# Mutating a minibinder against a carboxymuconolactone decarboxylase-like protein

The target was a bacterial carboxymuconolactone decarboxylase-like domain-containing protein.

Target sequence: MARIPIATRESVPEAQRAVFDEMVQGLGAVPQYGPGSVMIHVPQAHQWATALNQYLRNDSSLPKKIQELAMLVTARELDCQHIWNAHATSARQAGVPDGVVDHLRDRKDLPELAADEAAVVNYGRELFRTHRVSRGAFQSALEQFGRQGVVELGLIFGNYSMLAVLINSFDTDLPPDRTERLLPV

Starting binder: MTEQQFENILEDAQFDGDVPSKVSKEVYKKVKKRMFKEVRKYKKETGKKMTSVEAYIVMSKIVQEEA

In silico complex, binder last:
């Protein structure tokens, strides 16, 4: 159960009530679950977070397979069930091999990765586990994705880390209708 | 707007909790039909391509109305 109630116009900062009204009128309802139900308490931040997220999802130079794999690495490293549950299926559909998804979930040795997959996984694992990226991992990502792509990769890791922090710290509920196995933690 | 962009936007709105986490196949078809109509109308009226964030907002409202 989430640690913060569903937002109301009265619960948000007075200075941001106009943005709250705009967001809710645009969306058609107050967000009821997930990280949107947390962020809407600071409506301006929710608005900017949505804009960044939509750039990364639909305007990024990175292929969907790479976006999804980066999201799964983030979810696994931060133990975020919501991100994992939402994106594991779409990652499979985008071309991440089932063996990669399943072994990533279970913290098992990964099967041989394609070069683009290895670039993402190595970059993300180093980043999350050591808080740095080695010269080799950085060069591999640059080679696979170019300068714009490697910046966008870092932005995906950062964006989904921000969402994971909110999800995990506010205990947002998972959707009840799940098809993917939970992360073992 | 491509089919993939439509799927991404719907998935993201459901992820955030801005719309119901699942919709019926019937609702999905209605949302898709209305969304592509709105994209075409926006282009005709403004001469500009609807941005991804604009599409997110428009689609979220359509889902709320149809769900």
């Amino acid at each position: 159960m989430a640690r913060i109630p569903i937002a109301t116009r009265e619960s948000v900062p007075e200075a941001q009530r106009a943005v709250f009204d705009e967001m809710v009128q645009g969306l058609g309802a107050v967000p009821q679950y997930g990280p949107g139900s947390v962020m809407i308490h600071v409506p301006q931040a929710h608005q900017w977070a949505t804009a960044l997220n939509q750039y990364l999802r639909n305007d990024s130079s990175l292929p969907k397979k790479i976006q999804e794999l980066a999201m799964l690495v983030t979810a696994r490293e931060l133990d975020c069930q919501h991100i994992w549950n939402a994106h594991a299926t779409s990652a499979r559909q985008a071309g991440v091999p089932d063996g990669v998804v399943d072994h990533l979930r279970d913290r098992k040795d990964l099967p041989e990765l394609a070069a683009d997959e290895a670039a993402v996984v190595n970059y993300g694992r180093e980043l999350f586990r050591t808080h740095r990226v080695s010269r080799g991992a950085f060069q591999s990502a640059l080679e696979q994705f170019g300068r714009q792509g490697v910046v966008e990769l870092g932005l995906i890791f950062g964006n989904y880390s921000m969402l994971a922090v909110l999800i995990n710290s506010f205990d947002t509920d998972l959707p009840p209708d799940r098809t993917e196995r939970l992360l073992p933690v | 707007m491509t089919e993939q962009q439509f799927e991404n936007i719907l998935e993201d709105a459901q992820f955030d909790g801005d719309v119901p986490s699942k919709v019926s196949k019937e609702v999905y078809k209605k949302v898709k039909k209305r969304m592509f109509k709105e994209v075409r109308k926006y282009k005709k009226e403004t001469g500009k391509k609807m941005t991804s964030v604009e599409a997110y907002i428009v689609m979220s409202k359509i889902v709320q109305e149809e769900a």

Every structure and binding outcome here came from prediction, not measurement.

## Design 1: Q5A+D12E+K22R

In the starting binder, the first baseline, Gln5 touched target Asn58, Asp12 engaged target Gln54 and Arg57, and Lys22 met target Asp177. In the computational screen, Q5A+D12E+K22R was predicted to weaken binding greatly. No reliable pose emerged, so the cause remained unclear, although D12E and K22R both preserved charge.

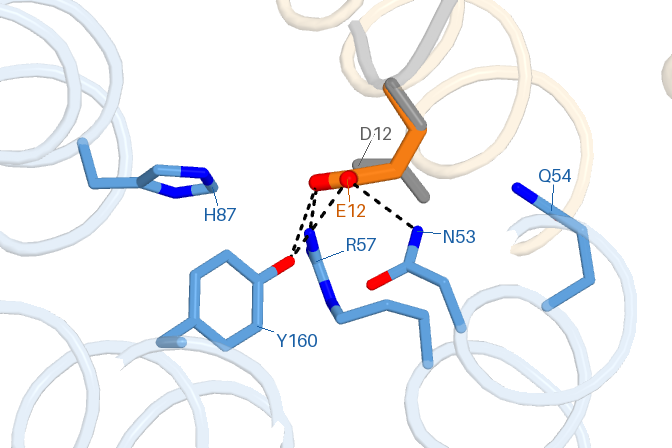
D12E near target Gln54 and Arg57, with the old side chain gray, the new one orange and target residues blue. Only one of the repeated predictions is pictured each time, with dashes for its possible hydrogen bonds; the discussion ignores those that don't recur across predictions.

## Design 2: Q4R+D16Q

Binder Gln4 lay against target Lys64, and Asp16 made a backbone hydrogen bond with target Gly36. Against the baseline, predicted binding was roughly a tie. Gln16 added a hydrogen bond to target Thr50, while Arg4 brought like charge near Lys64, possibly offsetting it. Neither was kept.

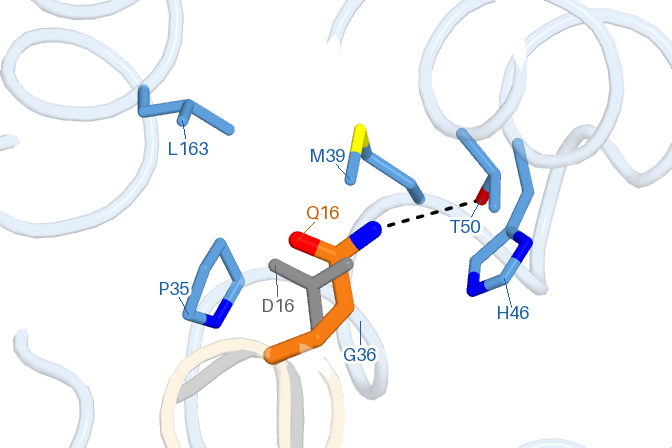
D16Q with target Gly36 and Thr50.

## Design 3: N8D+K22G

Binder Asn8 hydrogen-bonded to target Asn58, Lys64 and the Arg57 backbone; Lys22 touched target Asp177. With these mutations, predicted binding went down sharply. Asp8 formed salt bridges with Arg57 and Lys64, and Gly22 reached Asp177 through its backbone. Charge pairing perhaps could not replace the amide's hydrogen bonds, or glycine loosened the loop.

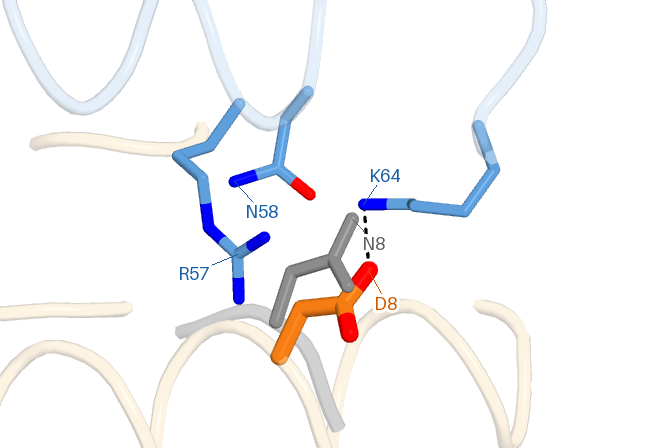
N8D with target Arg57, Asn58 and Lys64.

## Design 4: E11R+G17D+P20Q

Binder Glu11 formed a salt bridge with target Arg57, Gly17 bonded backbone to backbone with target Gln32, and Pro20 grazed target Tyr33. The screen predicted much weaker binding. The complex could not be modelled confidently; repulsion between Arg11 and Arg57, or crowding at position 17, was plausible.

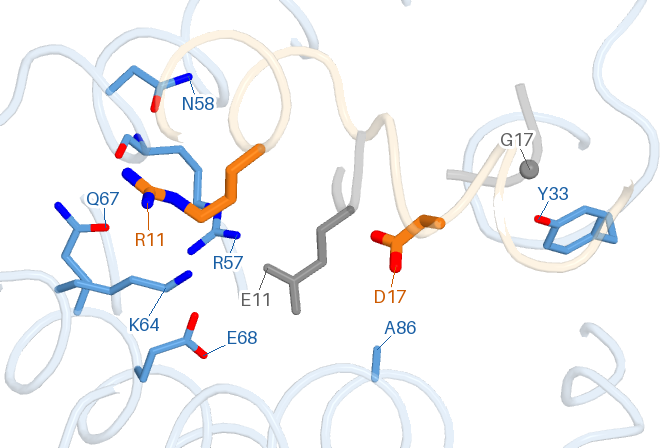
E11R and G17D overlaid on the baseline pose, with target Tyr33, Arg57 and Lys64.

## Design 5: Q5M+E11Y

Binder Gln5 touched target Asn58, and Glu11 engaged target Arg57 and Ser90. The predicted advantage went to the baseline. Met5 kept its contact, while Tyr11 shifted to target Ala86 and His87. Losing the Arg57 salt bridge probably outweighed that packing.

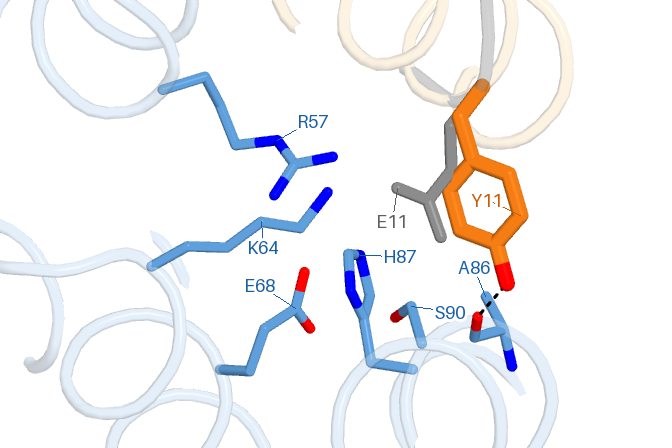
E11Y with target Arg57, Ala86, His87 and Ser90.

## Design 6: D16F+D18E

Binder Asp16 held target Gly36 through its backbone, and Asp18 contacted target Leu27 and His46. With both mutations, predicted binding went up. Phe16 retained the backbone bond and nestled against target Gly36, Met39, Asn53 and Leu163; Glu18 kept the same partners. Covering this largely nonpolar patch may have helped, though neither mutation was tested alone. This became the baseline.

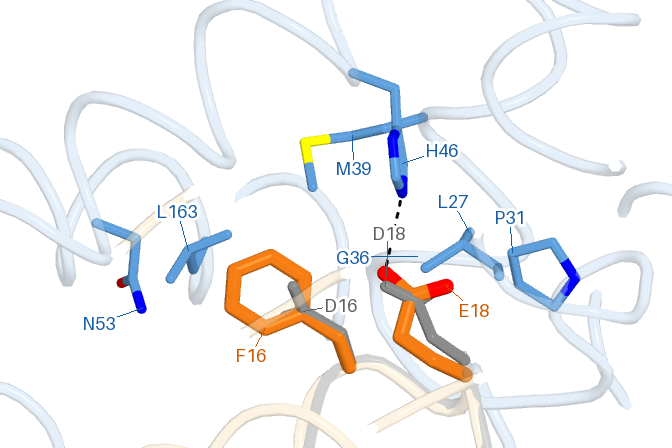
D16F and D18E with target Leu27, Met39, His46 and Leu163.

## Design 7: E11M+F16P

Binder Glu11 now paired with target Arg57 and Lys64, and Phe16 occupied the patch around target Gly36. E11M+F16P was predicted to weaken binding severely, and gave no dependable pose. Methionine cannot form salt bridges, and proline lacks a backbone NH and disrupts helices, so either could have been responsible.

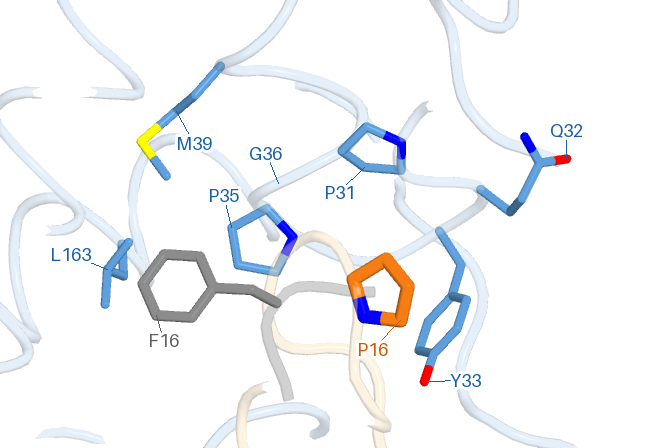
F16P overlaid on the baseline pose, with target Pro35, Gly36 and Met39.

## Design 8: Q14I+F16Y+T46K

Binder Gln14 bonded to target Tyr33 through its backbone, Phe16 sat by target Met39 and Leu163, and Thr46 had no persistent contact. The predicted comparison came out about even. Ile14 and Tyr16 preserved their predecessors' contacts, and Lys46 found no steady partner, likely explaining the tie. The baseline stood.

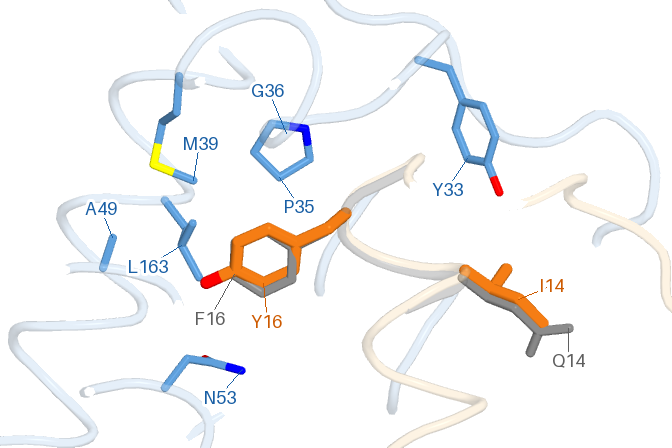
F16Y and Q14I with target Tyr33, Met39 and Leu163.

## Design 9: G17A+S21T+K61E

Binder Gly17 bonded to target Gln32, Ser21 to target Tyr33, and Lys61 to the target backbone at Gln25 and Leu27. Modelled binding fell steeply. All these hydrogen bonds disappeared, as did those from binder Gln14 and Val19 to Tyr33. Ala17 now pressed on Tyr33, suggesting that even a methyl group might displace the loop, though the other mutations could have contributed.

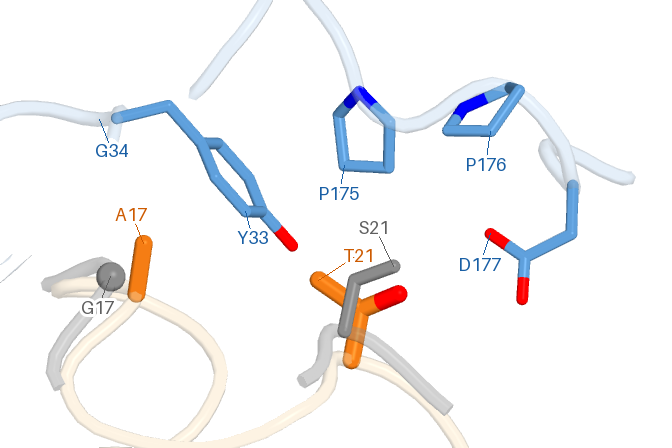
S21T and G17A with target Tyr33, Gly34 and Pro175.

## Design 10: D12Y+F15L

Binder Asp12 engaged target Gln54 and Arg57, while Phe15 sat among target Pro35, His82, Ile83, Ala86, His87 and Leu163. The screen predicted far weaker binding. Tyr12 touched only Asn53 on the target, and Leu15 lost Pro35, Ile83 and Leu163. A missing salt bridge and an underfilled pocket were both likely costs.

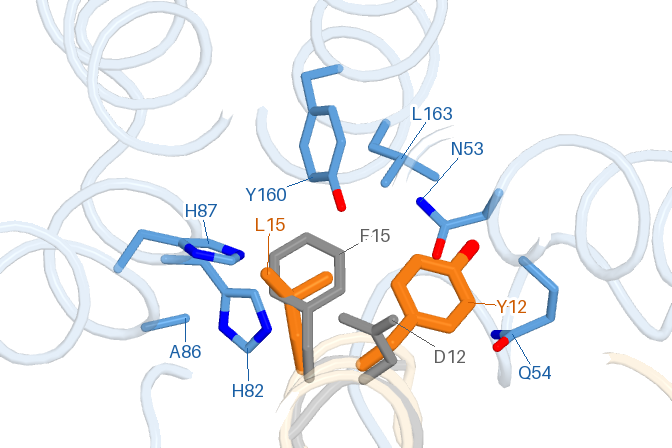
F15L and D12Y with target Asn53, His82, Ala86 and Leu163.

## Design 11: P20S+K22S+V53T

Binder Pro20 brushed target Tyr33, Lys22 touched target Asp177, and Val53 met target Ala51. Variant and baseline were approximately level in predicted binding. Ser20 remained peripheral, Ser22 hydrogen-bonded to Asp177, and Thr53, shaped like valine, still met Ala51. These positions seemed to accept small polar residues. None was adopted.

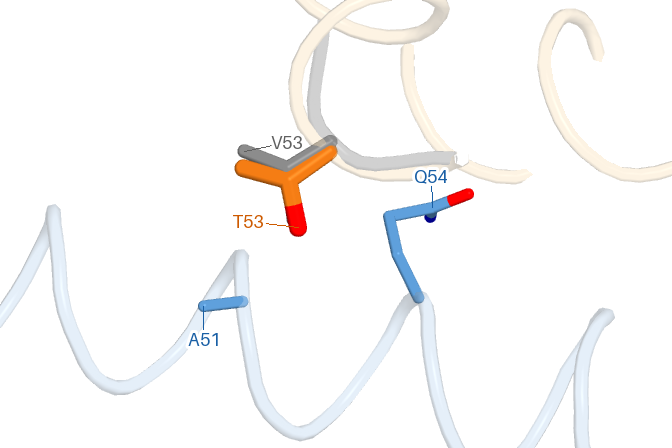
V53T with target Ala51 and Gln54.

## Design 12: F16R+V19I

Binder Phe16 covered target Met39 and Leu163, and the Val19 backbone bonded to target Tyr33. Predicted binding stayed about where it was, as did the baseline. Both positions retained their backbone bonds, but Arg16 exchanged the ring's packing for a hydrogen bond to target Thr50. An aromatic ring was evidently not essential, leaving open how much Glu18 had contributed in design 6.

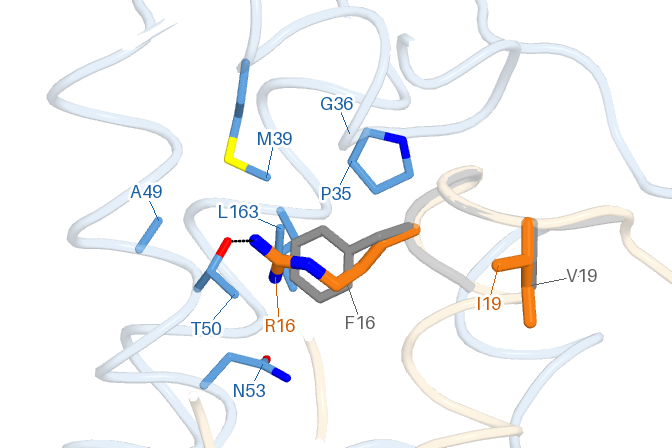
F16R and V19I with target Gly36, Met39 and Thr50.

## Design 13: D12E+V53I+K61H

Binder Asp12 paired with target Arg57, Val53 touched target Ala51, and Lys61 lay along target Gln25 to Leu27. The mutations were predicted to leave binding essentially unchanged and were not kept. Glu12 preserved the salt bridge and reached target Asn53, His87 and Tyr160; Ile53 added target Thr50, and His61 maintained the backbone bonds. D12E alone therefore seemed unlikely to explain design 1.

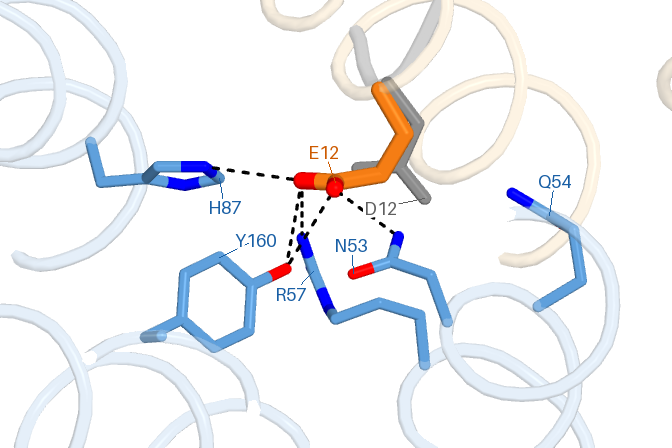
D12E with target Asn53, Arg57, His87 and Tyr160.

## Design 14: Q5H+Q14M

Binder Gln5 rested against target Asn58, and the Gln14 backbone bonded to target Tyr33. The predicted result was a near tie, leaving the baseline in place. His5 and Met14 reproduced both contacts, which apparently did not require glutamine.

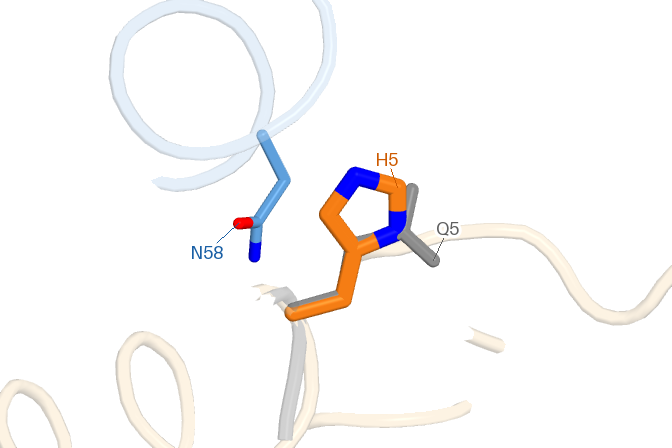
Q5H with target Asn58.

## Design 15: D12N+P20Q

Binder Asp12 engaged target Gln54 and Arg57, and Pro20 skimmed target Tyr33. Computed binding dropped substantially. Asn12 hydrogen-bonded to target Asn53 and Arg57 but lacked the salt bridge, while Gln20 stayed marginal. Since position 20 had tolerated serine, the lost charge was the likelier cause.

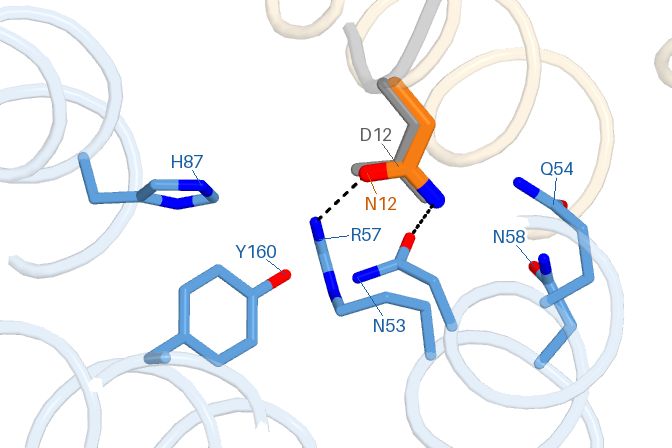
D12N with target Asn53, Gln54 and Arg57.

## Design 16: A13L+I57F+Q64H

Binder Ala13 had no lasting contact, Ile57 touched target Gly26, and Gln64 lay over target Gly28 and Ala29. The screen predicted stronger binding. Phe57 spread across target Met23, Gly26, Leu27 and Thr50, while Leu13 and His64 gained no partners. Broader hydrophobic packing was a plausible reason, though it was not isolated. All three mutations entered the baseline.

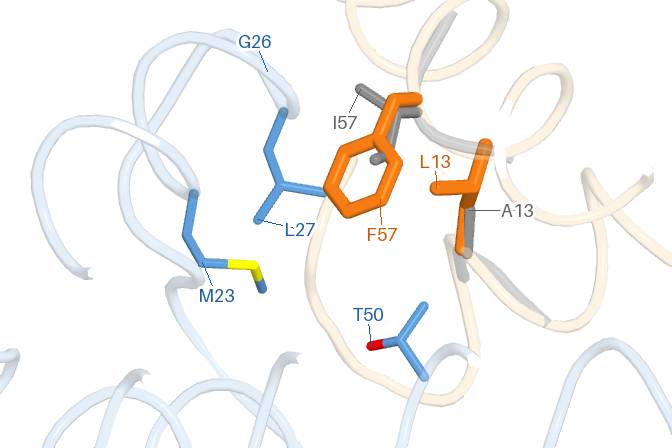
I57F and A13L with target Met23, Gly26, Leu27 and Thr50.

## Design 17: G17I+K22N+F57Y

Binder Gly17 bonded to target Gln32, Lys22 touched target Asp177, and Phe57 covered the patch around target Leu27. The baseline held a large predicted advantage. Ile17 pushed against target Tyr33, Gly34, Pro35 and His82, and the bonds from binder Gln14 and Val19 to Tyr33 vanished, again suggesting a displaced loop. Asn22 scarcely reached Asp177, and Tyr57 lost target Thr50.

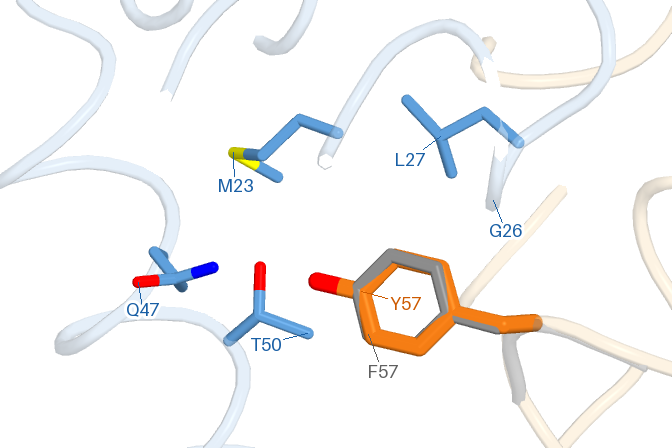
F57Y with target Met23, Leu27 and Thr50.

## Design 18: D12L+G17E+E18Q

Binder Asp12 paired with target Arg57, Gly17 bonded to target Gln32, and Glu18 contacted target Leu27 and His46. Predicted binding declined sharply. Leu12 touched Arg57 without a salt bridge. Glu17 lost Gln32 and took over the partners of position 18, leaving Gln18 almost detached, as though the loop had slipped by one residue.

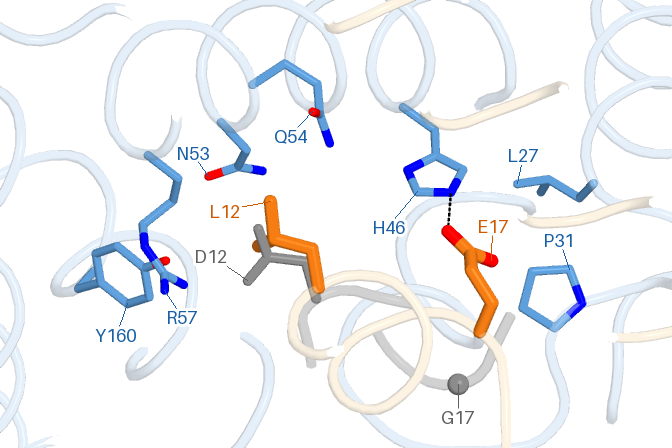
D12L and G17E with target Leu27, His46 and Arg57.

## What the predictions favor

Design 16 was the best overall, carrying D16F+D18E and A13L+I57F+Q64H. It had a confidently modelled interface and stronger predicted binding than the start.

Final binder: MTEQQFENILEDLQFFGEVPSKVSKEVYKKVKKRMFKEVRKYKKETGKKMTSVEAYFVMSKIVHEEA

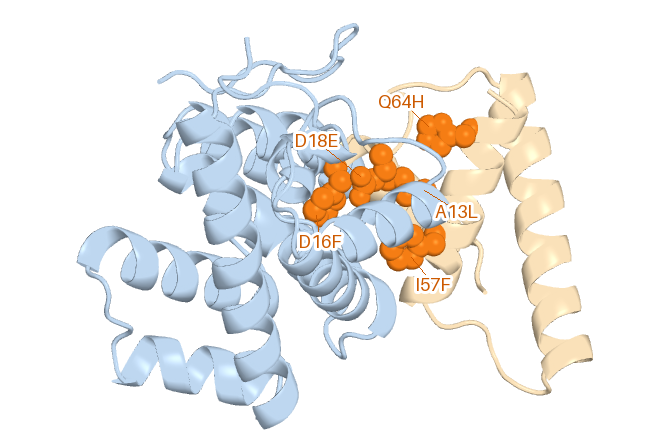
The final complex, with the target pale blue, the binder pale orange and mutated side chains as orange spheres.

The predictions favored acidic residues at binder positions 11 and 12, facing target Arg57, with a neutral amide at 8. They favored phenylalanine at 15, in the pocket by target Ile83 and Leu163, and at 57, over target Met23 and Leu27. Position 16 accepted phenylalanine, tyrosine or arginine, each keeping the backbone bond to target Gly36, alongside Glu18 reaching target His46. Lysine or histidine at 61 held the target backbone near Gln25.

Binder Gly17 appeared central to the loop's backbone bonds with target Gln32 and Tyr33: every design replacing it fared far worse. The predictions also argued against removing either acidic charge at 11 or 12, shrinking Phe15, or introducing proline at 16 or glutamate at 61. Because mutations always came in combination, each preference remained an inference.